Researcher: How does a small protein grip a surface that mixes charged side chains, oily patches and exposed loop backbone? That is the problem at this site on a class B acid phosphatase from Pseudomonadota.

The target sequence is: MKVWSILAAALSLAVTMPAMAEEAKNLNPGISTDELMHTAPVHWVSIDQIEASLEGQAPMVVGFDVDDTLLFSSACFYHGREKYSPGSEDYLKNIEFWKEVNDGCDEYSIPKQVGRKLIDLHQRRGDDIYFITGRTATEGEKLSGILEKTFGIKKMHPVVFTQGSDAKTSFMREHAIKIYYGDADSDMRSALEVDARPIRVLRAPNSTYLPLPKNGSFGEEVIIDSAY

The starting minibinder, with 89 residues, is: MKKFDYDDILKELEEKEDDFEDDPKEILKFIDYLREKYGDDASDNIDARFVFKRLKMEVKNLIAQGKDGEEIVEALRRLIKNFKKNDKD

Predicted starting complex, target first:
Amino acid sequence: MKVWSILAAALSLAVTMPAMAEEAKNLNPGISTDELMHTAPVHWVSIDQIEASLEGQAPMVVGFDVDDTLLFSSACFYHGREKYSPGSEDYLKNIEFWKEVNDGCDEYSIPKQVGRKLIDLHQRRGDDIYFITGRTATEGEKLSGILEKTFGIKKMHPVVFTQGSDAKTSFMREHAIKIYYGDADSDMRSALEVDARPIRVLRAPNSTYLPLPKNGSFGEEVIIDSAY
Amino acid sequence: MKKFDYDDILKELEEKEDDFEDDPKEILKFIDYLREKYGDDASDNIDARFVFKRLKMEVKNLIAQGKDGEEIVEALRRLIKNFKKNDKD
Repeated sequence: MKVWSILAAALSLAVTMPAMAEEAKNLNPGISTDELMHTAPVHWVSIDQIEASLEGQAPMVVGFDVDDTLLFSSACFYHGREKYSPGSEDYLKNIEFWKEVNDGCDEYSIPKQVGRKLIDLHQRRGDDIYFITGRTATEGEKLSGILEKTFGIKKMHPVVFTQGSDAKTSFMREHAIKIYYGDADSDMRSALEVDARPIRVLRAPNSTYLPLPKNGSFGEEVIIDSAY
Repeated sequence: MKKFDYDDILKELEEKEDDFEDDPKEILKFIDYLREKYGDDASDNIDARFVFKRLKMEVKNLIAQGKDGEEIVEALRRLIKNFKKNDKD
């Protein structure tokens, strides 16, 4: 496949919503949660089922990825690619892009409803919540404060900015994270590496992060209706 | 034998499932046995190590929820079958 074909699909998906058609095939929204769990090759769960699974258990430490998990942040990433490396992924290696995105662009990202519900669930349990992102760290990052305000986080830990799965897994292991929420295969792999319960949040089909993952590939639980 | 075969895992589970009815913690030992026997095998799409980590984690989670051995065996069977379907690509 040509690079432009990939970029065109990504750009088209951001504007024309072809990824919405692909998401509909993956989700099968015309059937019940019970029916979906019996016929699909994934372990679909609702947030109520996650909560029920934790009833009676002591408070624990949980972790969240940020982009495409808690925030639909593709507008900021589209802007960054258009500004810093049109036609390529080189902007992801550019510190000026990361300084720009971490300096308040997240105010324009869309908070996902699944994130609000999950953070509320874990705060009601008294769980300790960490946020871990693959973004490059920048001095004076605003993401931590934006997440705290947006999601009403009572005990905010500064967002952990990591590079590579070893740094993420070391942090997860050090803090005994028991559940990790993410949209990417690397999130599910990192969770399994440290024996944390991997729970997949669906990536929105119009995300700039393509291709969409094969949900269920790690035997992870996948939250129904979590694309938005 | 170097290739990971989910049907072998399902067969072992079927042969042992009656042993787990009264003591779900025996399932944890059984998963450890499977990991020792099959854990270095390769699948097409996922390291066998991750399969057994996920299976053991599911058992621990269901025990913590108070599920009995029969419920846990059924959950394991579904999870292994899901791995098999996902791994065919």

Modeller: The structures and outcomes here are all computed, with each predicted complex judged at its interface, and nothing is measured. The binder meets the target mainly through its third and fourth helices. Each design is compared with the parent, the best so far.

Researcher: What is the predicted impact on binding of swapping A to T at position 48?

Modeller: Essentially none. Neither side chain at this helix 3 position keeps a contact with the target. Binder I46 loses target F218 and binder R54 loses target P198, apparently at little cost. The parent stays.

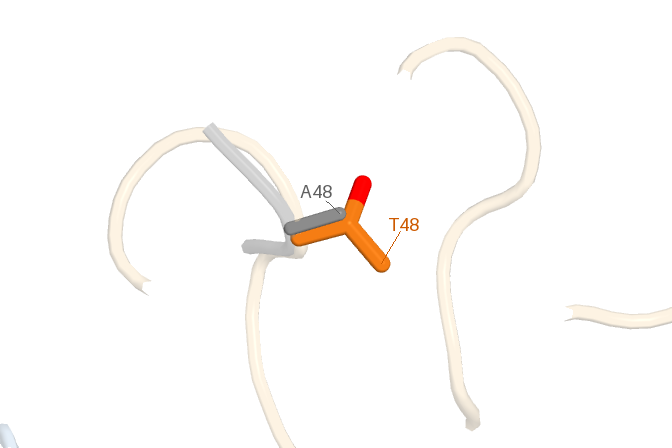
A to T at position 48, with no target residue near enough to draw; close-ups show old side chains gray, new ones orange and target residues blue. In every panel, a dashed line is a polar contact in that particular model; the description keeps to bonds found in a majority of the models.

Researcher: Do R to K at position 49 and R to T at position 54 make the binder stickier?

Modeller: No, far less sticky in the prediction, with no reliable placement on the target. In the parent, R49 forms a salt bridge with target E193. R54 lies against target L192, P198 and G219, and hydrogen bonds to the G219 backbone. Threonine probably lacks that reach, but the swaps are not separated.

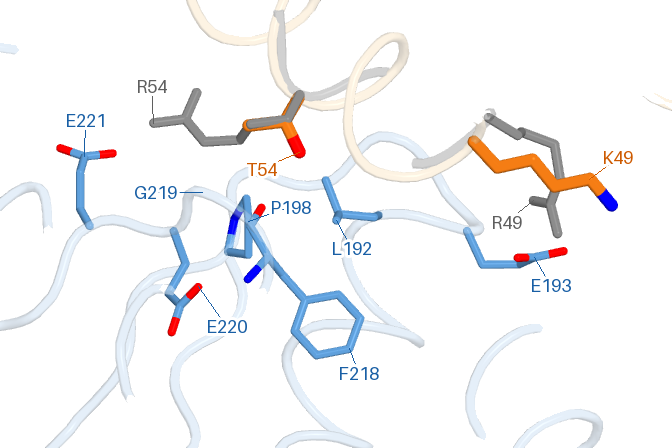
R to K at position 49 and R to T at position 54, overlaid on the parent's pose near target L192, E193 and G219.

Researcher: Would N to D at position 86 bind less well than the parent?

Modeller: Yes, it is predicted to bind far less well, and its position is uncertain. N86, in helix 4, hydrogen bonds to the backbone of target G216. Aspartate has a similar shape but is charged and cannot donate a hydrogen bond, which may suit that loop poorly.

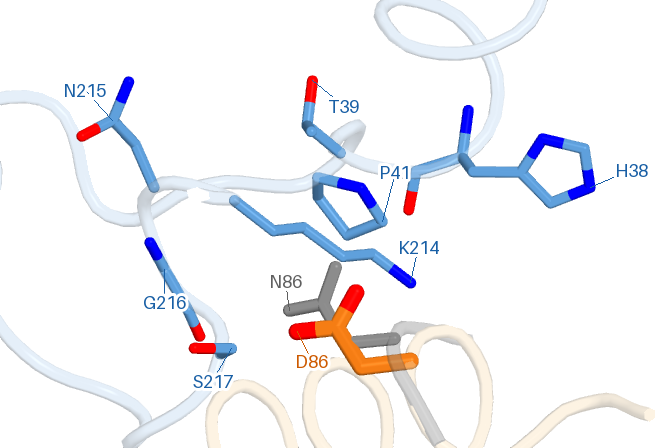
N to D at position 86, near target P41, G216 and S217.

Researcher: Is complex formation favoured by I to V at position 46 with E to D at position 58?

Modeller: It is computed to be strongly disfavoured, leaving no trustworthy arrangement. Binder I46 sits in a loop against target F218, and binder E58 lies near the like charge of target E221. Both swaps shorten a side chain, and the negative charge remains. Either could be responsible.

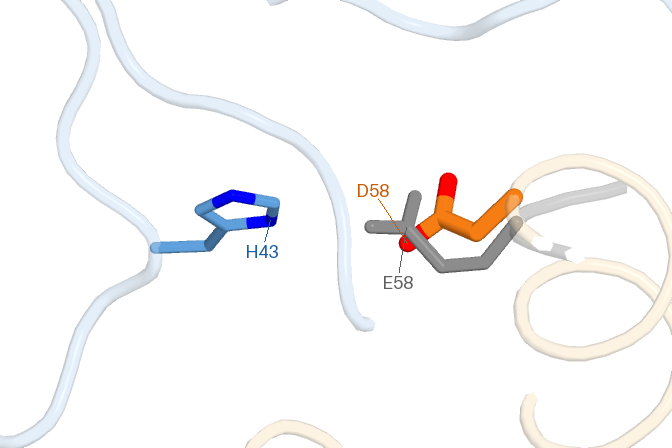
E to D at position 58, near target H43.

Researcher: Briefly, K to F at position 53 and binding?

Modeller: The swap severely impairs predicted binding, and no convincing complex emerges. K53, in helix 3, pairs with target D195. A neutral ring cannot replace that salt bridge, which suggests the positive charge matters.

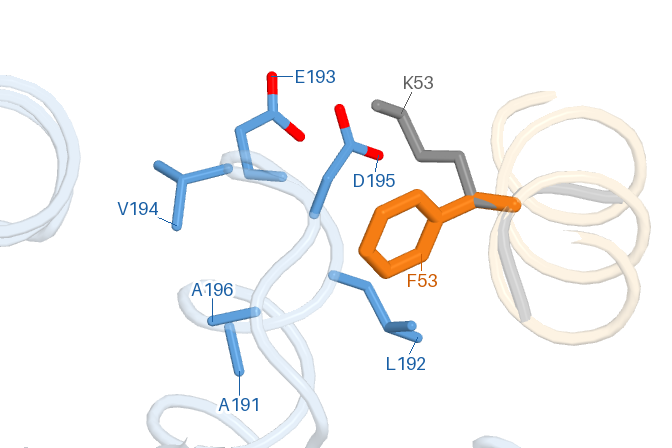
K to F at position 53, overlaid on the parent's pose near target L192 and D195.

Researcher: Do Q to H at position 65 and N to Q at position 86 make a weaker binder?

Modeller: Yes, a much weaker one is expected, with no dependable fit. In the parent, Q65 rests on target S53. Glutamine at 86 keeps the amide but extends it, perhaps misplacing it for the target's G216 backbone. The histidine could equally be at fault.

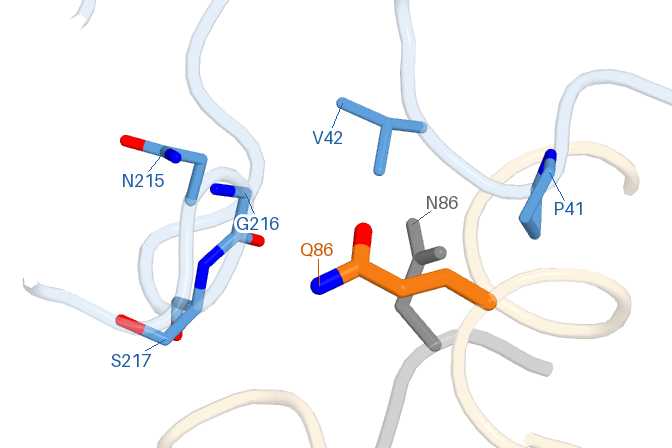
N to Q at position 86, near target P41, G216 and S217.

Researcher: What is the impact of E to I at position 58 with K to R at position 85?

Modeller: Predicted binding strength decreases. Isoleucine removes the like charge near target E221, but the binder shifts and I58 meets target M37. R85 only grazes target P41, where lysine rested. Binder Q65 and L79 also lose target S53 and G219, so any electrostatic relief seems outweighed.

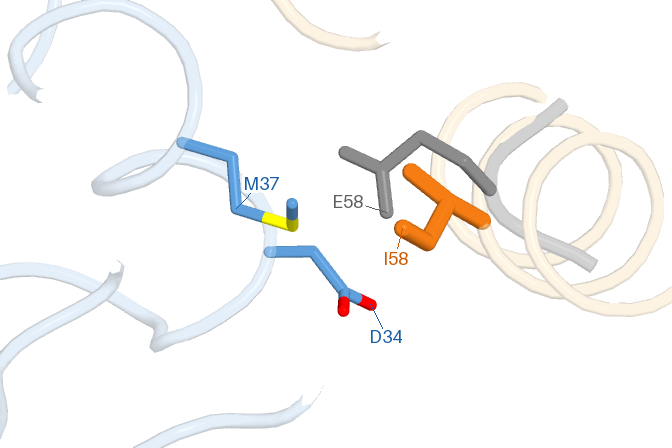
E to I at position 58, with the old binder overlaid on the new pose near target D34 and M37.

Researcher: Is the binder stickier with M to F at position 57 and F to Q at position 83?

Modeller: No, it is modelled as far less sticky, with no settled position. M57 nestles against target L192 and the stretch from D195 to P198, while F83 covers target F218 and G219. A rigid ring may crowd the first patch, or a polar amide may serve the second poorly.

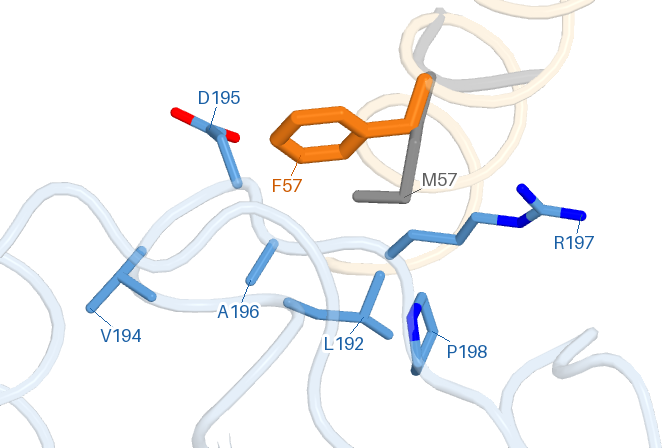
M to F at position 57, overlaid on the parent's pose near target L192 and D195 to P198.

Researcher: Would R to L at position 54 with M to L at position 57 bind less well?

Modeller: Yes, far less well by prediction, and the placement is unreliable. Both leucines offer oily surface, but L54 cannot make arginine's hydrogen bond to target G219. The share due to position 57 is unknown.

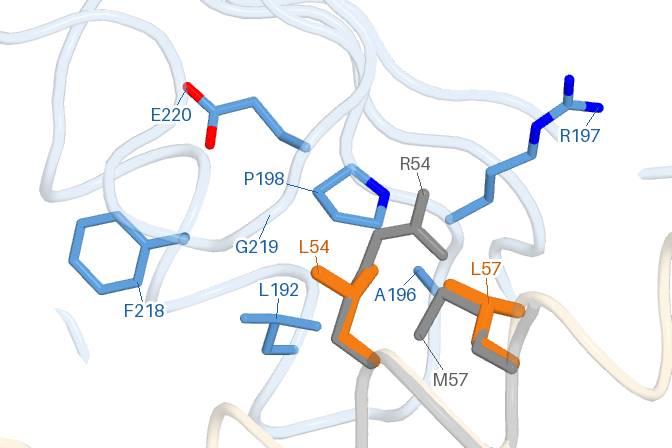
R to L at position 54 and M to L at position 57, overlaid on the parent's pose near target L192, P198 and G219.

Researcher: Do R to H at position 49 and R to V at position 54 favour the complex?

Modeller: They strongly disfavour it in the model, which finds no credible docking. Histidine is shorter than arginine and mostly neutral, so it is an unlikely partner for target E193. Valine gives up the bond to target G219.

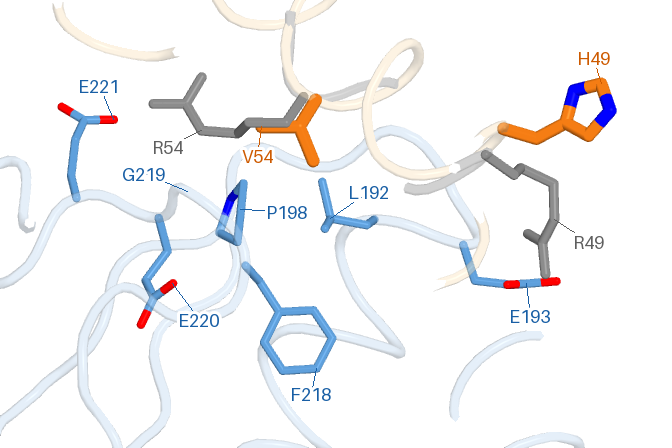
R to H at position 49 and R to V at position 54, overlaid on the parent's pose near target L192, E193 and G219.

Researcher: And R to V at position 54 alone?

Modeller: It badly impairs predicted binding, again without a clear placement. Replacing R54 is therefore enough by itself. Threonine, leucine and valine all lack its long reach and hydrogen-bonding tip, a plausible common cause. Those paired designs consequently say little about positions 49 and 57.

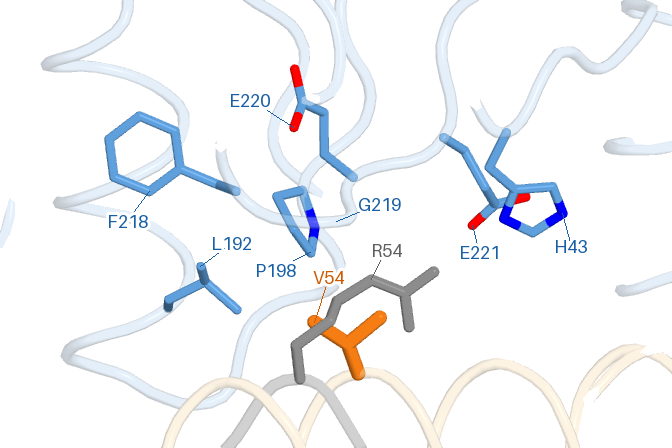
R to V at position 54, near target L192, P198 and G219.

Researcher: Is the binder weaker with F to V at position 50 and A to V at position 64?

Modeller: Yes, it is predicted to be weaker. F50 lies on target R189 and L192, whereas valine only brushes target L192 and F218. V64 gains closer contact with target Q57, but binder I46 and R54 lose target F218 and P198. Valine may be too small at 50, though that is not isolated. The starting design remains the parent.

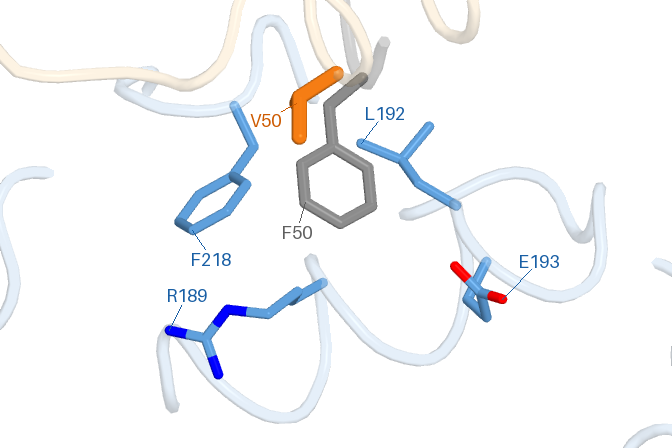
F to V at position 50, near target R189, L192 and F218.

Researcher: What impact does N to I at position 82 have?

Modeller: Predicted binding strength increases. In helix 4, asparagine touches target P41, while isoleucine reaches target H43 as well. A branched hydrocarbon probably suits those rings better than an amide does, even though binder R54 loses target P198. This design becomes the parent.

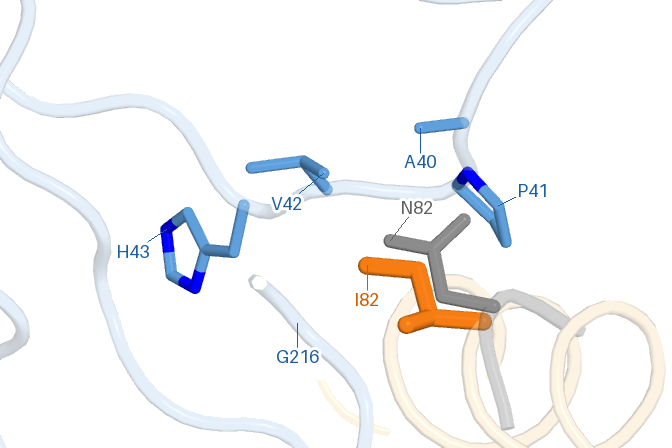
N to I at position 82, near target P41 and H43.

Researcher: Do I to V at position 46 and E to F at position 58 make it stickier?

Modeller: No, the prediction is far less sticky, with no reliable docking. Valine trims the side chain on target F218, and phenylalanine replaces the charge near target E221 with bulk. Both designs containing V46 fare badly, but both also alter 58, so the cause stays open.

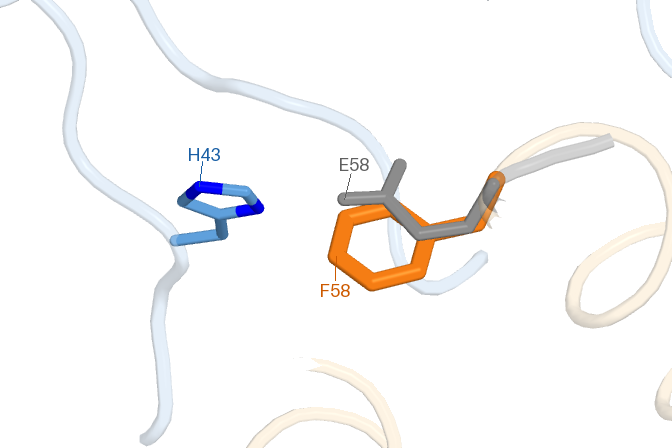
E to F at position 58, overlaid on the parent's pose near target H43.

Researcher: Would M to I at position 57 with N to H at position 86 bind less well?

Modeller: No, it is expected to bind better. I57 keeps this parent's contacts with target D195 to P198 and adds L192. N86 here hydrogen bonds to the backbone of target P41 and G216, while H86 keeps the P41 bond and lies against G216 and S217. Binder N61 gains a hydrogen bond to target R197, although binder I46 loses target F218. Closer packing may explain the gain, but neither swap can take sole credit. Both carry forward.

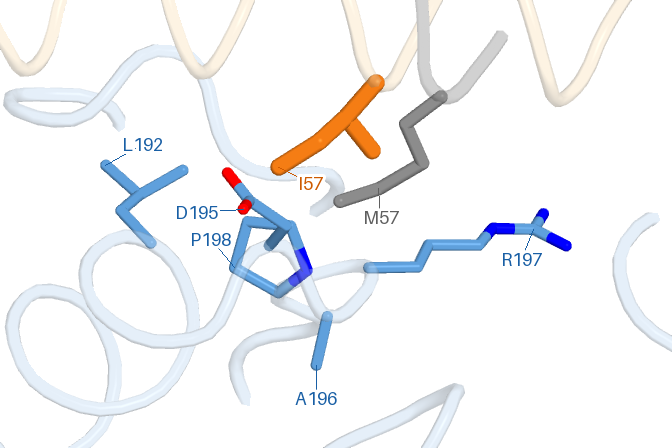
M to I at position 57, near target L192 and D195 to P198.

Researcher: Is the complex favoured by R to M at position 35 with F to L at position 50?

Modeller: It is favoured in the prediction. Position 35, in helix 2, has no lasting target contact either way. Leucine keeps target L192 and E193 but gives up R189 and F218. Binder I46 regains target F218, and binder I57 loses target A196. These contacts do not clearly explain the gain. Both swaps join the parent.

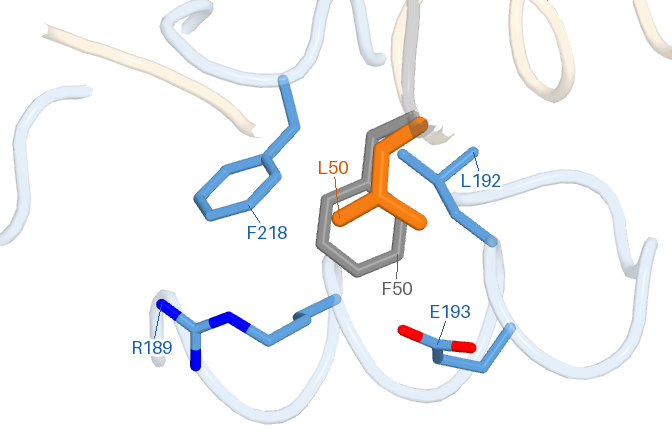
F to L at position 50, near target R189, L192, E193 and F218.

Researcher: Briefly, A to F at position 64 with I to L at position 82?

Modeller: The pair impairs predicted binding. F64 lies on target G56 and Q57, where alanine only grazes Q57, and L82 adds target V42 to P41 and H43. Yet binder I57 loses target P198, and binder N61 loses target R197. Bulk at 64 may lever helix 3 away, though the leucine could contribute. The parent stays.

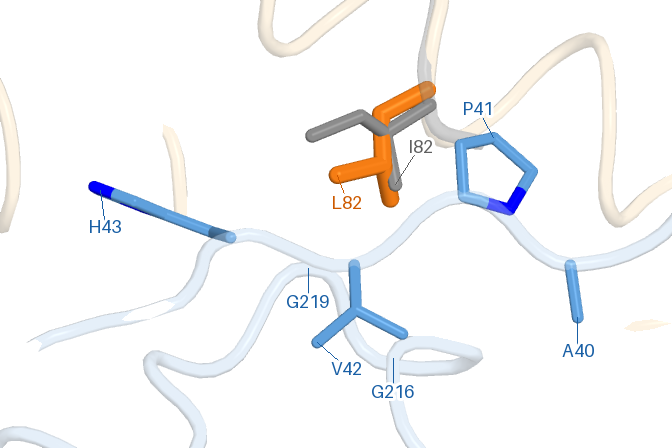
I to L at position 82, near target P41, V42 and H43.

Researcher: Does I to V at position 80 make a weaker binder?

Modeller: No, predicted binding is about the same. Neither side chain at this helix 4 position holds a contact with the target, and the swap is not kept.

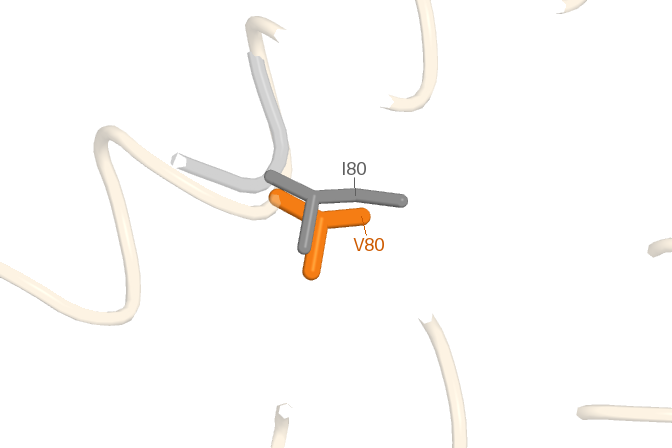
I to V at position 80, with no target residue near enough to draw.

Researcher: Which design is best overall?

Modeller: The one carrying M35, L50, I57, I82 and H86. Its modelled interface is confident, and it is predicted to bind far better than the start.

Its sequence is: MKKFDYDDILKELEEKEDDFEDDPKEILKFIDYLMEKYGDDASDNIDARLVFKRLKIEVKNLIAQGKDGEEIVEALRRLIKIFKKHDKD

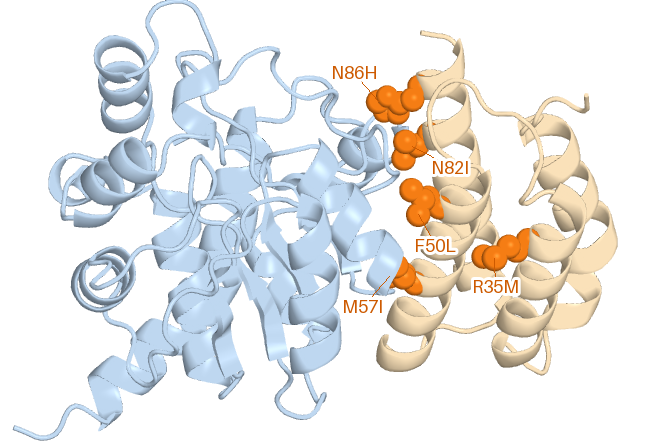
The final complex, with the target pale blue, the binder pale orange and side chains that differ from the start as orange spheres.

Researcher: What does this target want from a binder?

Modeller: On helix 3, the predictions favour a positive K53 for target D195 and a long R54 reaching the target's G219 backbone. The best design surrounds them with medium-sized oily side chains, L50 on target L192 and I57 on target P198, while N61 hydrogen bonds to target R197.

On helix 4, they favour I82 against target P41 and H43. Binder F83, like loop residue I46, covers target F218. Position 86 seems to suit a hydrogen-bond donor that fits the loop backbone, with histidine in the best design.

They argue against replacing R54 with a short or oily residue, putting a ring in place of K53, or placing aspartate at 86. Enlarging A64 and replacing E58 also look unpromising, despite the like charge beside E58, though that evidence comes only from paired swaps.